Substitutions in an antibody Fv against 7,8-dihydroneopterin aldolase

The target is a bacterial 7,8-dihydroneopterin aldolase, an enzyme of folate biosynthesis. Its site consists of helices and adjoining loops, where many acidic and polar side chains accompany a few hydrophobic ones.

Target sequence: MSFDINISGIEAFGKHGIYQSEKNNEQKFLIDIFITIEKLREDNIDNTINYENLVDDSIALVQNESFDLIETLSQKIGKYIIEKYSNLEAFNLKYVKITIHKPETSLSNRTENISVTYHEQLK

Starting Fv: VH: QVQLVETGGGLVQPGGSLRLSCEASEINFKYAFLTWVRQAPGKGLEWVSLIYSSGNTALSDSLKGRFTVSRDNSKNTMNLEMNSLRAGDTAVYYCARASIELLFAMDVWGQGTTVTVSS VL: AIQLTQSPSSLSASVGDRVTITCQATHDIRSNLNWYQQKPGKAPKLLIYDASSLHTGVPSRFSGSGFGTTFTFTISSLQPEDIATYFCHQERGNRSIFGPGTKVEIK

Here is the predicted structure of the unmutated complex.
């Protein structure tokens, strides 16, 4: 039995970008997490992913690291989820998609948003 | 430099209680993930608990109901409340930072505080 | 639940020897395995994270490898200061587990 899980608009503040001002000052990022799991038929909280932990981990990665590229940030979050949640007894992780939005970019007066998506299909 | 200092260890009788504290001397405390790890005399390392930056916790299954972990970001402290102590809880208790960018590898450790449960 | 085992439980070797320690997981943990050194009377120290990545300031004689369920930690040329117990460790699903440790001594 497969489930698609969407967690959208996770707000985090971090220092990502190529400019020194971006490395020195926090800016707002939004994180969207999309994952697909295949789980046992049991109706039990222990047979699914803890969504609160996904949110906390993603916020922490944005806040505790500094990358030049949001492509790298999105990949880091996605690979983190794969390493932490792959091959658990309760479910199989099948797909991960991470989108990072940078709404406060210097291009904000010419665009609504800039975003990057990392995705990976698992066996 | 990030430092972690554990306090609150001591001698306690079986059935007693203790509160351990871990104080961090770094301004990033509110974003830190912190863990308790214990080591009985002559034994290996045993994970006790993790506390997320949000205050969410995970605790070793064998210690649920007896131990509680909490954090106070205003004091830069993590605490471990230990109740119904047994001889088997005698150990050095370490505080460590679990680094999320290193997949929760524990990259900073305190020196430990000793708990002795003896009548 | 995931369990970790280590072999050997202890070993003695001469200065300059190559030392190898194996860690086994009961489940596929991909590369999520770390190695710590604990010298007598001291707190543990992170050496290797993510199976093979050397932590900052760790000498290059230390290395790790593995993926899935079997992992190897190697000291390419044992030094007197490497007398310690070495632990493997993993964290998954917000739970953490250590291996039982391997005590390394000089002959």

Residues are numbered sequentially along each chain, not by an antibody scheme. Every structure and binding effect described here is a computed prediction, not a measurement.

At the start, the heavy-chain loops cover the target from Glu52 to Glu65 and reach its Lys76, Tyr80, Glu83 and Lys84. The light-chain loops meet the target between Ile82 and Asn87. This design is the first running best.

Trial 1. Light-chain Arg92Thr is predicted to destabilize the complex greatly. In CDR-L3, the arginine hydrogen-bonds to the backbone of target Ser86 and Asn87. With threonine the Fv cannot be placed reliably, so its contacts are unknown, though so short a side chain probably cannot reach that loop. Arg92 stays.

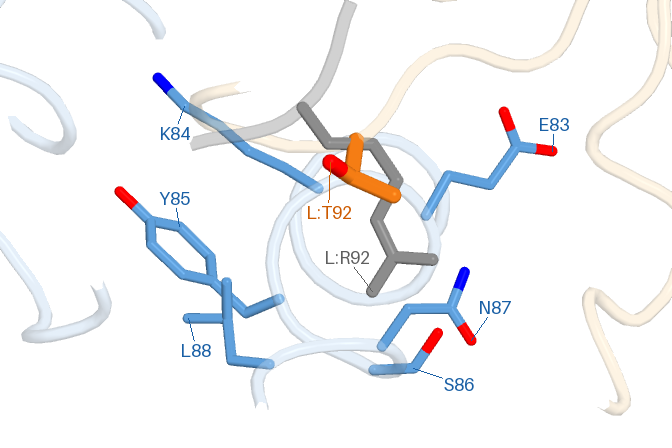
Light-chain Arg92Thr beside target Ser86, Asn87 and Leu88, with the old side chain gray, the new one orange and target residues blue. In every panel, a dashed line is a polar contact in that particular model; a bond that most other predictions lack is treated as absent in the text.

Trial 2. Light-chain Asn32Tyr gives a far poorer predicted binder and is dropped. This CDR-L1 asparagine only grazes target Glu83, and the variant has no dependable binding geometry. With so little contact to lose, a plausible cause is a lack of room for the ring.

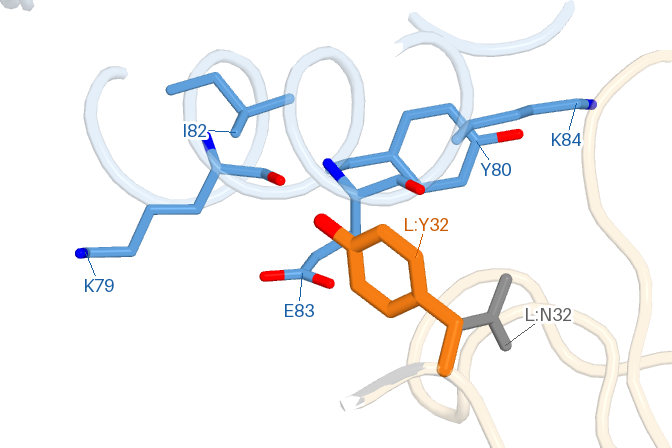
Light-chain Asn32Tyr, overlaid on the earlier design's pose, near target Tyr80, Glu83 and Lys84.

Trial 3. Heavy-chain Phe33Tyr is predicted to bind better. The CDR-H1 ring still rests on target Ala60, and the residue now hydrogen-bonds to target Asp57 and the backbone of Asp56. The added hydroxyl appears to satisfy polar groups beside the ring without sacrificing packing. Tyr33 enters the running best.

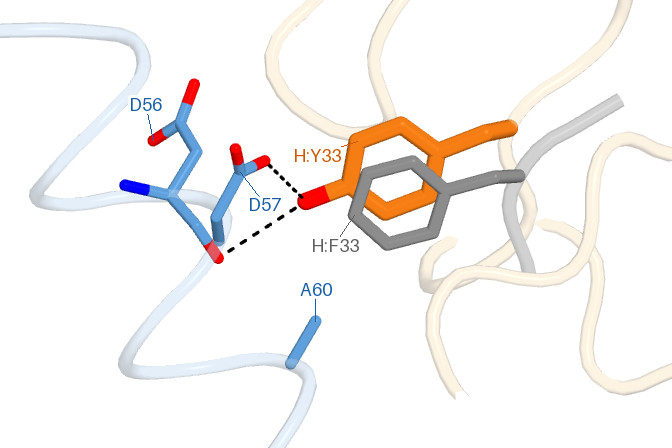
Heavy-chain Phe33Tyr with target Asp56, Asp57 and Ala60.

Trial 4. With light-chain Arg92Leu, the Fv is predicted to bind worse. In the running best, the arginine bonds to the backbone of target Glu83 and Ser86 and lies against Leu88. Leucine touches target Lys84 and Leu88, but its side chain cannot donate hydrogen bonds. New contacts between light-chain Asn32 and target Glu83 apparently do not compensate. Both replacements suggest a need for a long donor, and Arg92 remains.

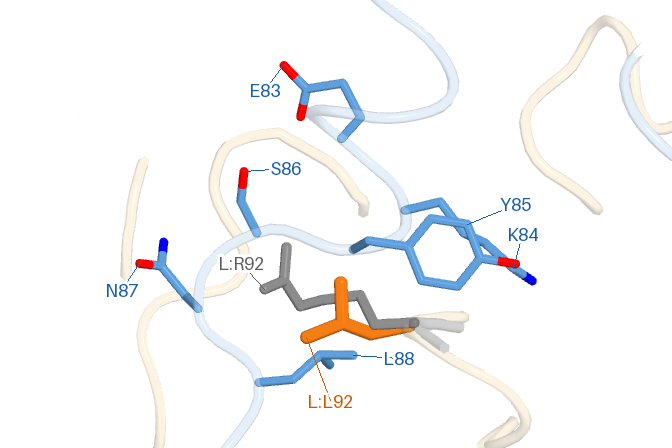
Light-chain Arg92Leu with target Glu83, Lys84, Ser86 and Leu88.

Trial 5. Heavy-chain Phe104Gln is predicted to stabilize the complex greatly. In CDR-H3, packing against target Tyr80 and Lys84 gives way to a hydrogen bond to Tyr80. Elsewhere, heavy-chain Tyr31 gains bonds to target Glu26 and Asn64, heavy-chain Tyr52 trades its bond to target Lys84 for contact with Asp56, and heavy-chain Leu103 leaves target Glu83. An amide may suit these charged surroundings better than a phenyl ring, although the wider rearrangement could also contribute. Gln104 is carried forward.

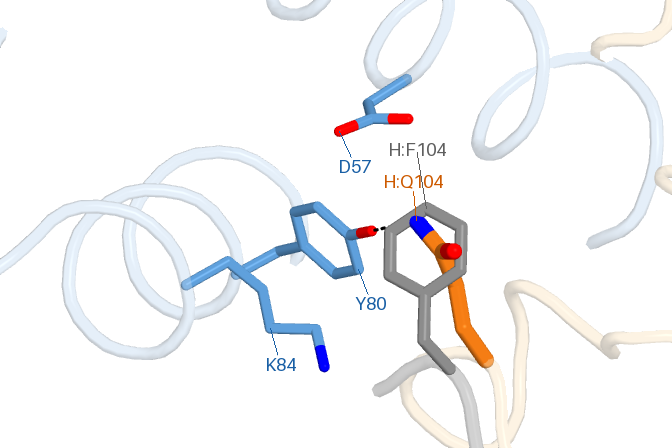
Heavy-chain Phe104Gln with target Asp57, Tyr80 and Lys84.

Trial 6. Heavy-chain Ser53Phe + heavy-chain Ile100Val + light-chain Asn94Glu makes a better predicted binder. In CDR-H2, the serine hardly meets target Gln63, whereas phenylalanine lies across target Asp56, Ile59 and Ala60. In CDR-H3, valine keeps isoleucine's contacts with target Ala60, Leu61 and Tyr80 but gives up Asp57 and Asn64. In CDR-L3, glutamate replaces glancing contacts with hydrogen bonds to target Asn53 and Tyr85. Among other shifts, heavy-chain Tyr52 regains target Lys84, and heavy-chain Tyr31 exchanges its recent bonds for packing against target Ile59. Fuller coverage of the helix and the new bonds may both help, but no substitution can be credited alone. All three join the running best.

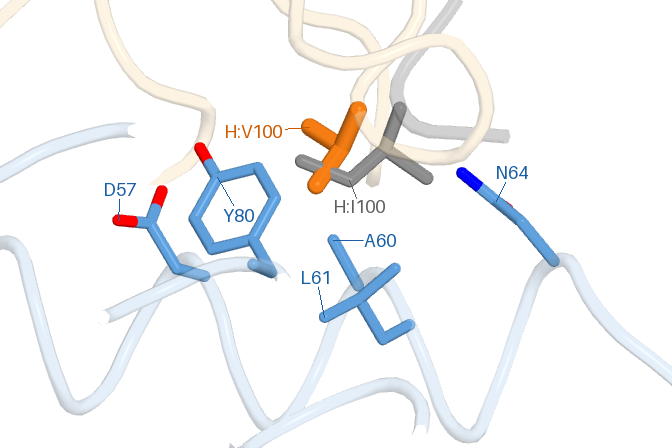
Heavy-chain Ile100Val with target Asp57, Ala60, Leu61, Asn64 and Tyr80.

Trial 7. Heavy-chain Glu101Ala leaves predicted binding essentially unchanged. This CDR-H3 position loses its hydrogen bond to target Asn64 and its contact with Glu65, while its backbone still bonds to target Lys76. The side chain seems to add little overall, perhaps because it puts one acid beside another. The running best keeps Glu101.

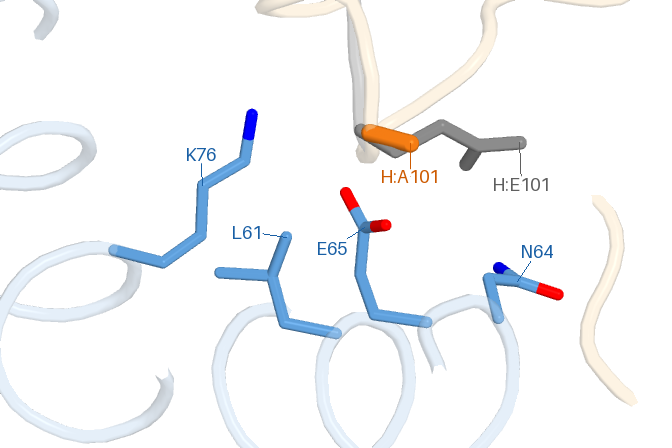
Heavy-chain Glu101Ala with target Asn64, Glu65 and Lys76.

Trial 8. Heavy-chain Tyr52Arg is predicted to bind about equally well. In CDR-H2, both residues lie against target Asn53 and Asp56. Arginine adds a bond to target Asn53 and a salt bridge to Asp57, but brings positive charge near target Lys84, where tyrosine makes a hydrogen bond. That lysine gains a salt bridge with light-chain Glu91, while heavy-chain Ser54 loses its backbone bond to target Asp56. Gains and costs seem to cancel, and Tyr52 stays.

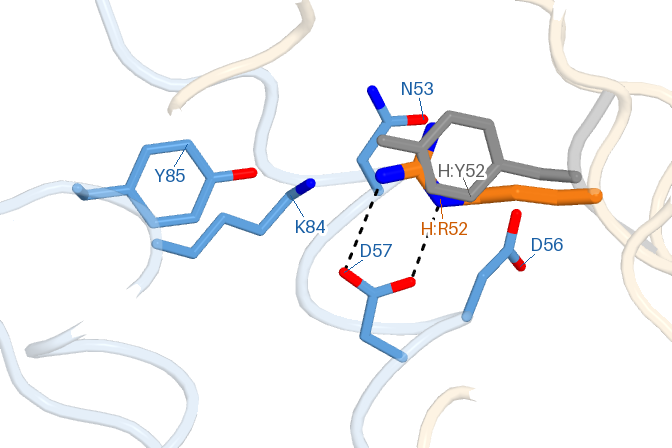
Heavy-chain Tyr52Arg with target Asn53, Asp56, Asp57 and Lys84.

Trial 9. Heavy-chain Tyr33Asn + light-chain His27Asn + light-chain Gly93Phe is predicted to bind far worse. In the running best, the tyrosine engages target Asp56, Asp57 and Ala60, the CDR-L1 histidine bonds to target Glu89, and the CDR-L3 glycine pairs backbone to backbone with target Lys84. The variant yields no trustworthy placement. Removing the tyrosine ring or crowding the glycine's close approach could be responsible, but the effects cannot be separated. None is kept.

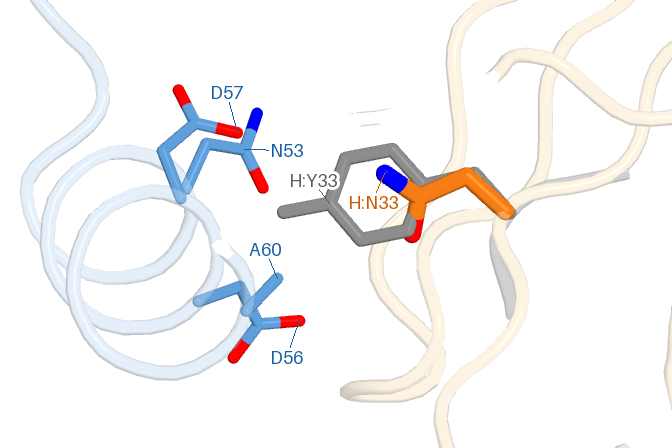
Heavy-chain Tyr33Asn, overlaid on the earlier design's pose, with target Asn53, Asp56, Asp57 and Ala60.

Trial 10. Heavy-chain Asn56Leu produces a much poorer predicted binder. The CDR-H2 asparagine hydrogen-bonds to target Glu52 and Asn53, whereas leucine merely rests against Glu52. Heavy-chain Ser54 also loses its backbone bond to target Asp56, and light-chain packing at target Asn87 and Glu89 is lost. Since the two side chains are similar in size, the missing amide is the likely cause. Asn56 is retained.

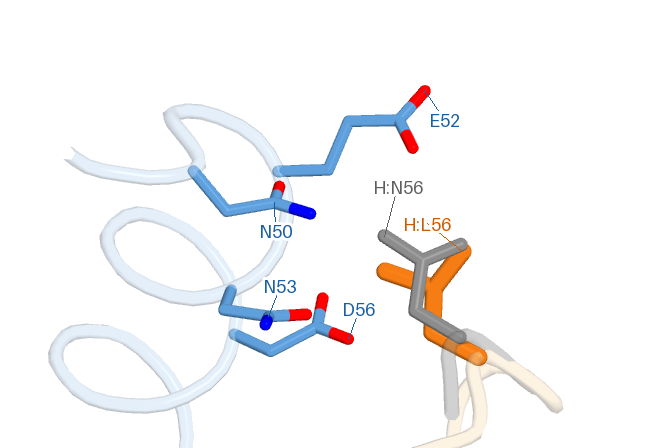
Heavy-chain Asn56Leu with target Glu52, Asn53 and Asp56.

Trial 11. Heavy-chain Tyr31Arg + heavy-chain Ser54Ala + light-chain Ser31Phe is predicted to destabilize the complex. The CDR-H1 arginine gains a salt bridge to target Glu26 but lacks tyrosine's contact with Ile59. Alanine keeps only the backbone bond to target Asp56, and phenylalanine replaces serine's bonds to target Glu83 with simple packing. Heavy-chain Tyr33 also comes off target Ala60. Taking hydroxyls away from carboxylates may outweigh the new salt bridge, though no substitution is isolated. The set is discarded.

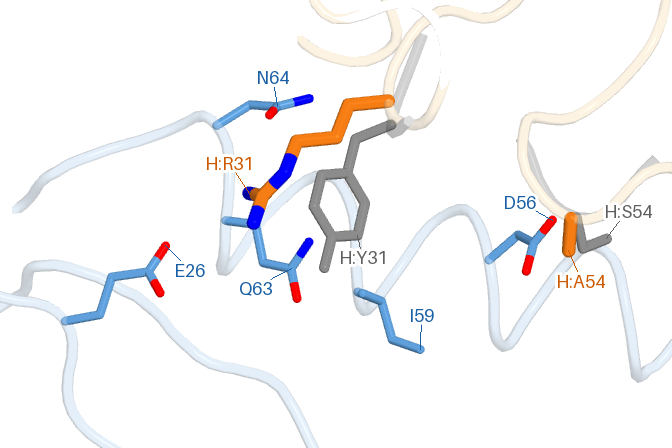
Heavy-chain Tyr31Arg + Ser54Ala with target Glu26, Asp56, Ile59 and Gln63.

Trial 12. Light-chain Asn32Ser is predicted to be roughly neutral. The asparagine by now bonds to the backbone of target Glu83. Serine preserves that bond and also reaches the side chain, while light-chain His27 loses its packing against target Glu89. Together with the tyrosine result, this suggests a spot suited to small polar residues. Asn32 stays.

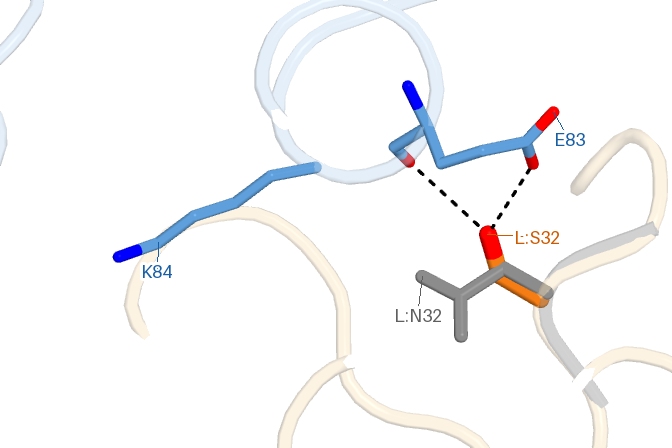
Light-chain Asn32Ser with target Glu83 and Lys84.

Trial 13. Heavy-chain Gln104Phe, a return to the starting residue, is predicted to bind worse. The ring contacts target Asp57 and Tyr80, but the hydrogen bond to Tyr80 disappears, and light-chain Arg92 replaces light-chain Asn32 at the backbone of target Glu83. Glutamine is thus preferred in two backgrounds, which supports a role for its polar contact, and it remains.

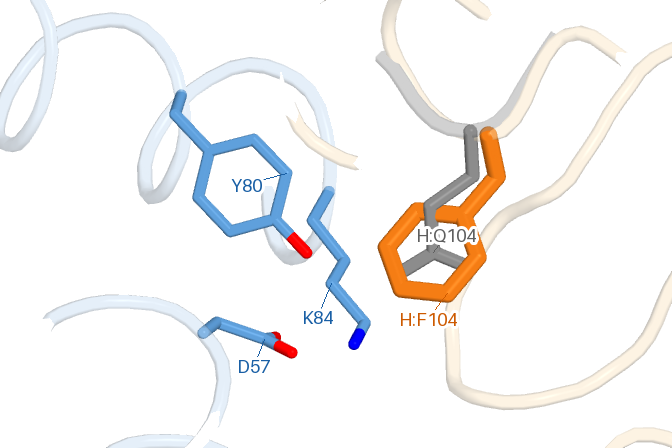
Heavy-chain Gln104Phe with target Asp57, Tyr80 and Lys84.

Trial 14. Light-chain Ser31His gives a comparable predicted binder. Like the CDR-L1 serine, histidine bonds to target Glu83 through both backbone and side chain, although light-chain Asn32 loses its bond there. Hydrogen bonding may matter more than size at this position. The running best is unchanged.

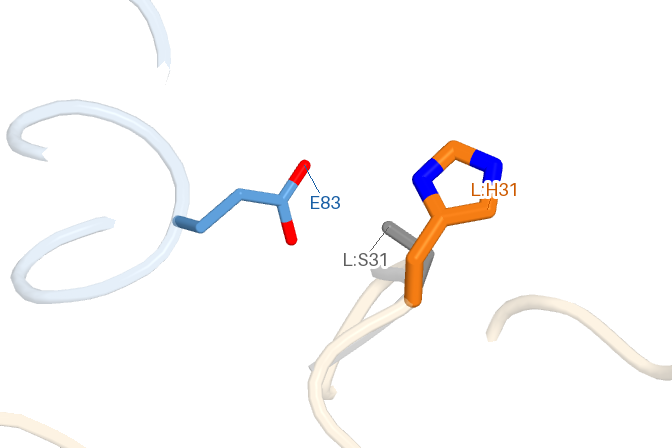
Light-chain Ser31His with target Glu83.

Trial 15. Heavy-chain Glu101Gly makes little difference to predicted binding. As with alanine, the contacts with target Asn64 and Glu65 go and the backbone bond to target Lys76 survives. Heavy-chain Tyr31 picks up a backbone bond to target Asn64. The glutamate side chain again looks dispensable, but glycine is not adopted.

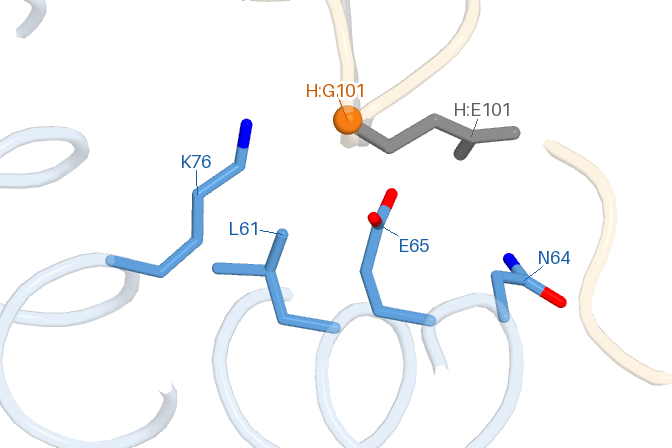
Heavy-chain Glu101Gly with target Asn64, Glu65 and Lys76.

Trial 16. Heavy-chain Val100Ala is predicted to destabilize the complex. Valine spans target Ala60, Leu61 and Tyr80, while alanine reaches only Leu61. A lone methyl group probably leaves this hydrophobic patch underfilled, and Val100 stays.

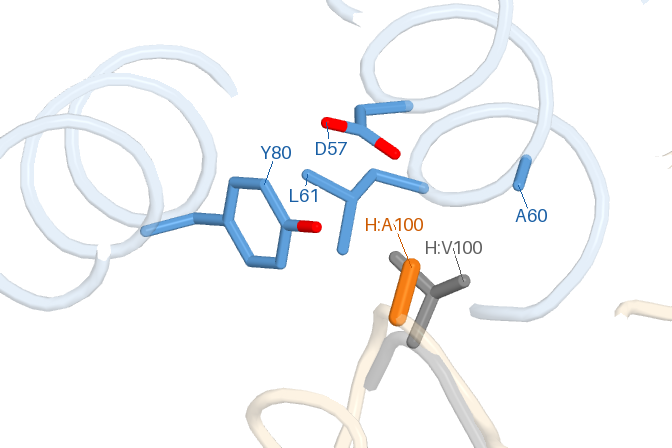
Heavy-chain Val100Ala with target Ala60, Leu61 and Tyr80.

The best design overall comes from trial 6 and is predicted to bind far better than the start. It carries heavy-chain Phe33Tyr + Ser53Phe + Ile100Val + Phe104Gln and light-chain Asn94Glu.

Final Fv: VH: QVQLVETGGGLVQPGGSLRLSCEASEINFKYAYLTWVRQAPGKGLEWVSLIYFSGNTALSDSLKGRFTVSRDNSKNTMNLEMNSLRAGDTAVYYCARASVELLQAMDVWGQGTTVTVSS VL: AIQLTQSPSSLSASVGDRVTITCQATHDIRSNLNWYQQKPGKAPKLLIYDASSLHTGVPSRFSGSGFGTTFTFTISSLQPEDIATYFCHQERGERSIFGPGTKVEIK

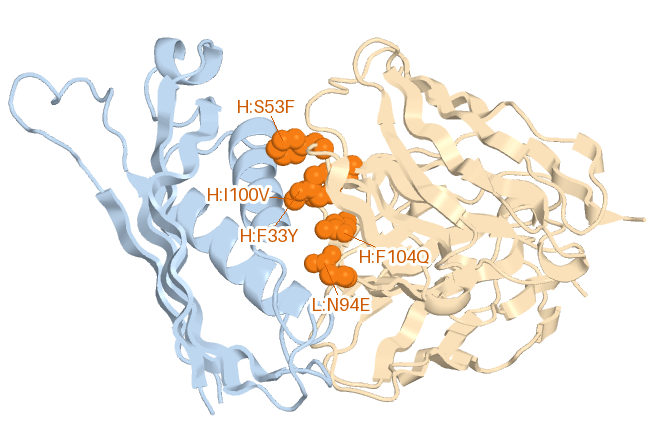
The whole final complex, with the target pale blue, the binder pale orange and side chains that differ from the start as orange spheres.

Against this target, the predictions favor a compact hydrophobic contact surrounded by hydrogen bonds. Heavy-chain position 100 needs enough aliphatic bulk, as in valine, to cover target Ala60, Leu61 and Tyr80. Around it, the favored heavy-chain residues are Tyr33 for target Asp56 and Asp57, Gln104 for target Tyr80, and Asn56 for target Glu52 and Asn53. Heavy-chain Phe53 and light-chain Glu94 fit this pattern, though they are supported only as part of a group. On the light-chain side, the predictions favor Arg92 reaching the target's loop backbone, a small polar residue at 32, and probably a hydrogen-bonding one at 31, both facing target Glu83.

Heavy-chain position 101 tolerates losing its side chain, and heavy-chain position 52 accepts arginine, although its added salt bridge brings no net predicted gain. The changes to avoid are a bulky ring at light-chain 32, too small a residue at heavy-chain 100, and nonpolar side chains in place of the hydrogen-bonding ones at heavy-chain 56 and 104 or light-chain 92.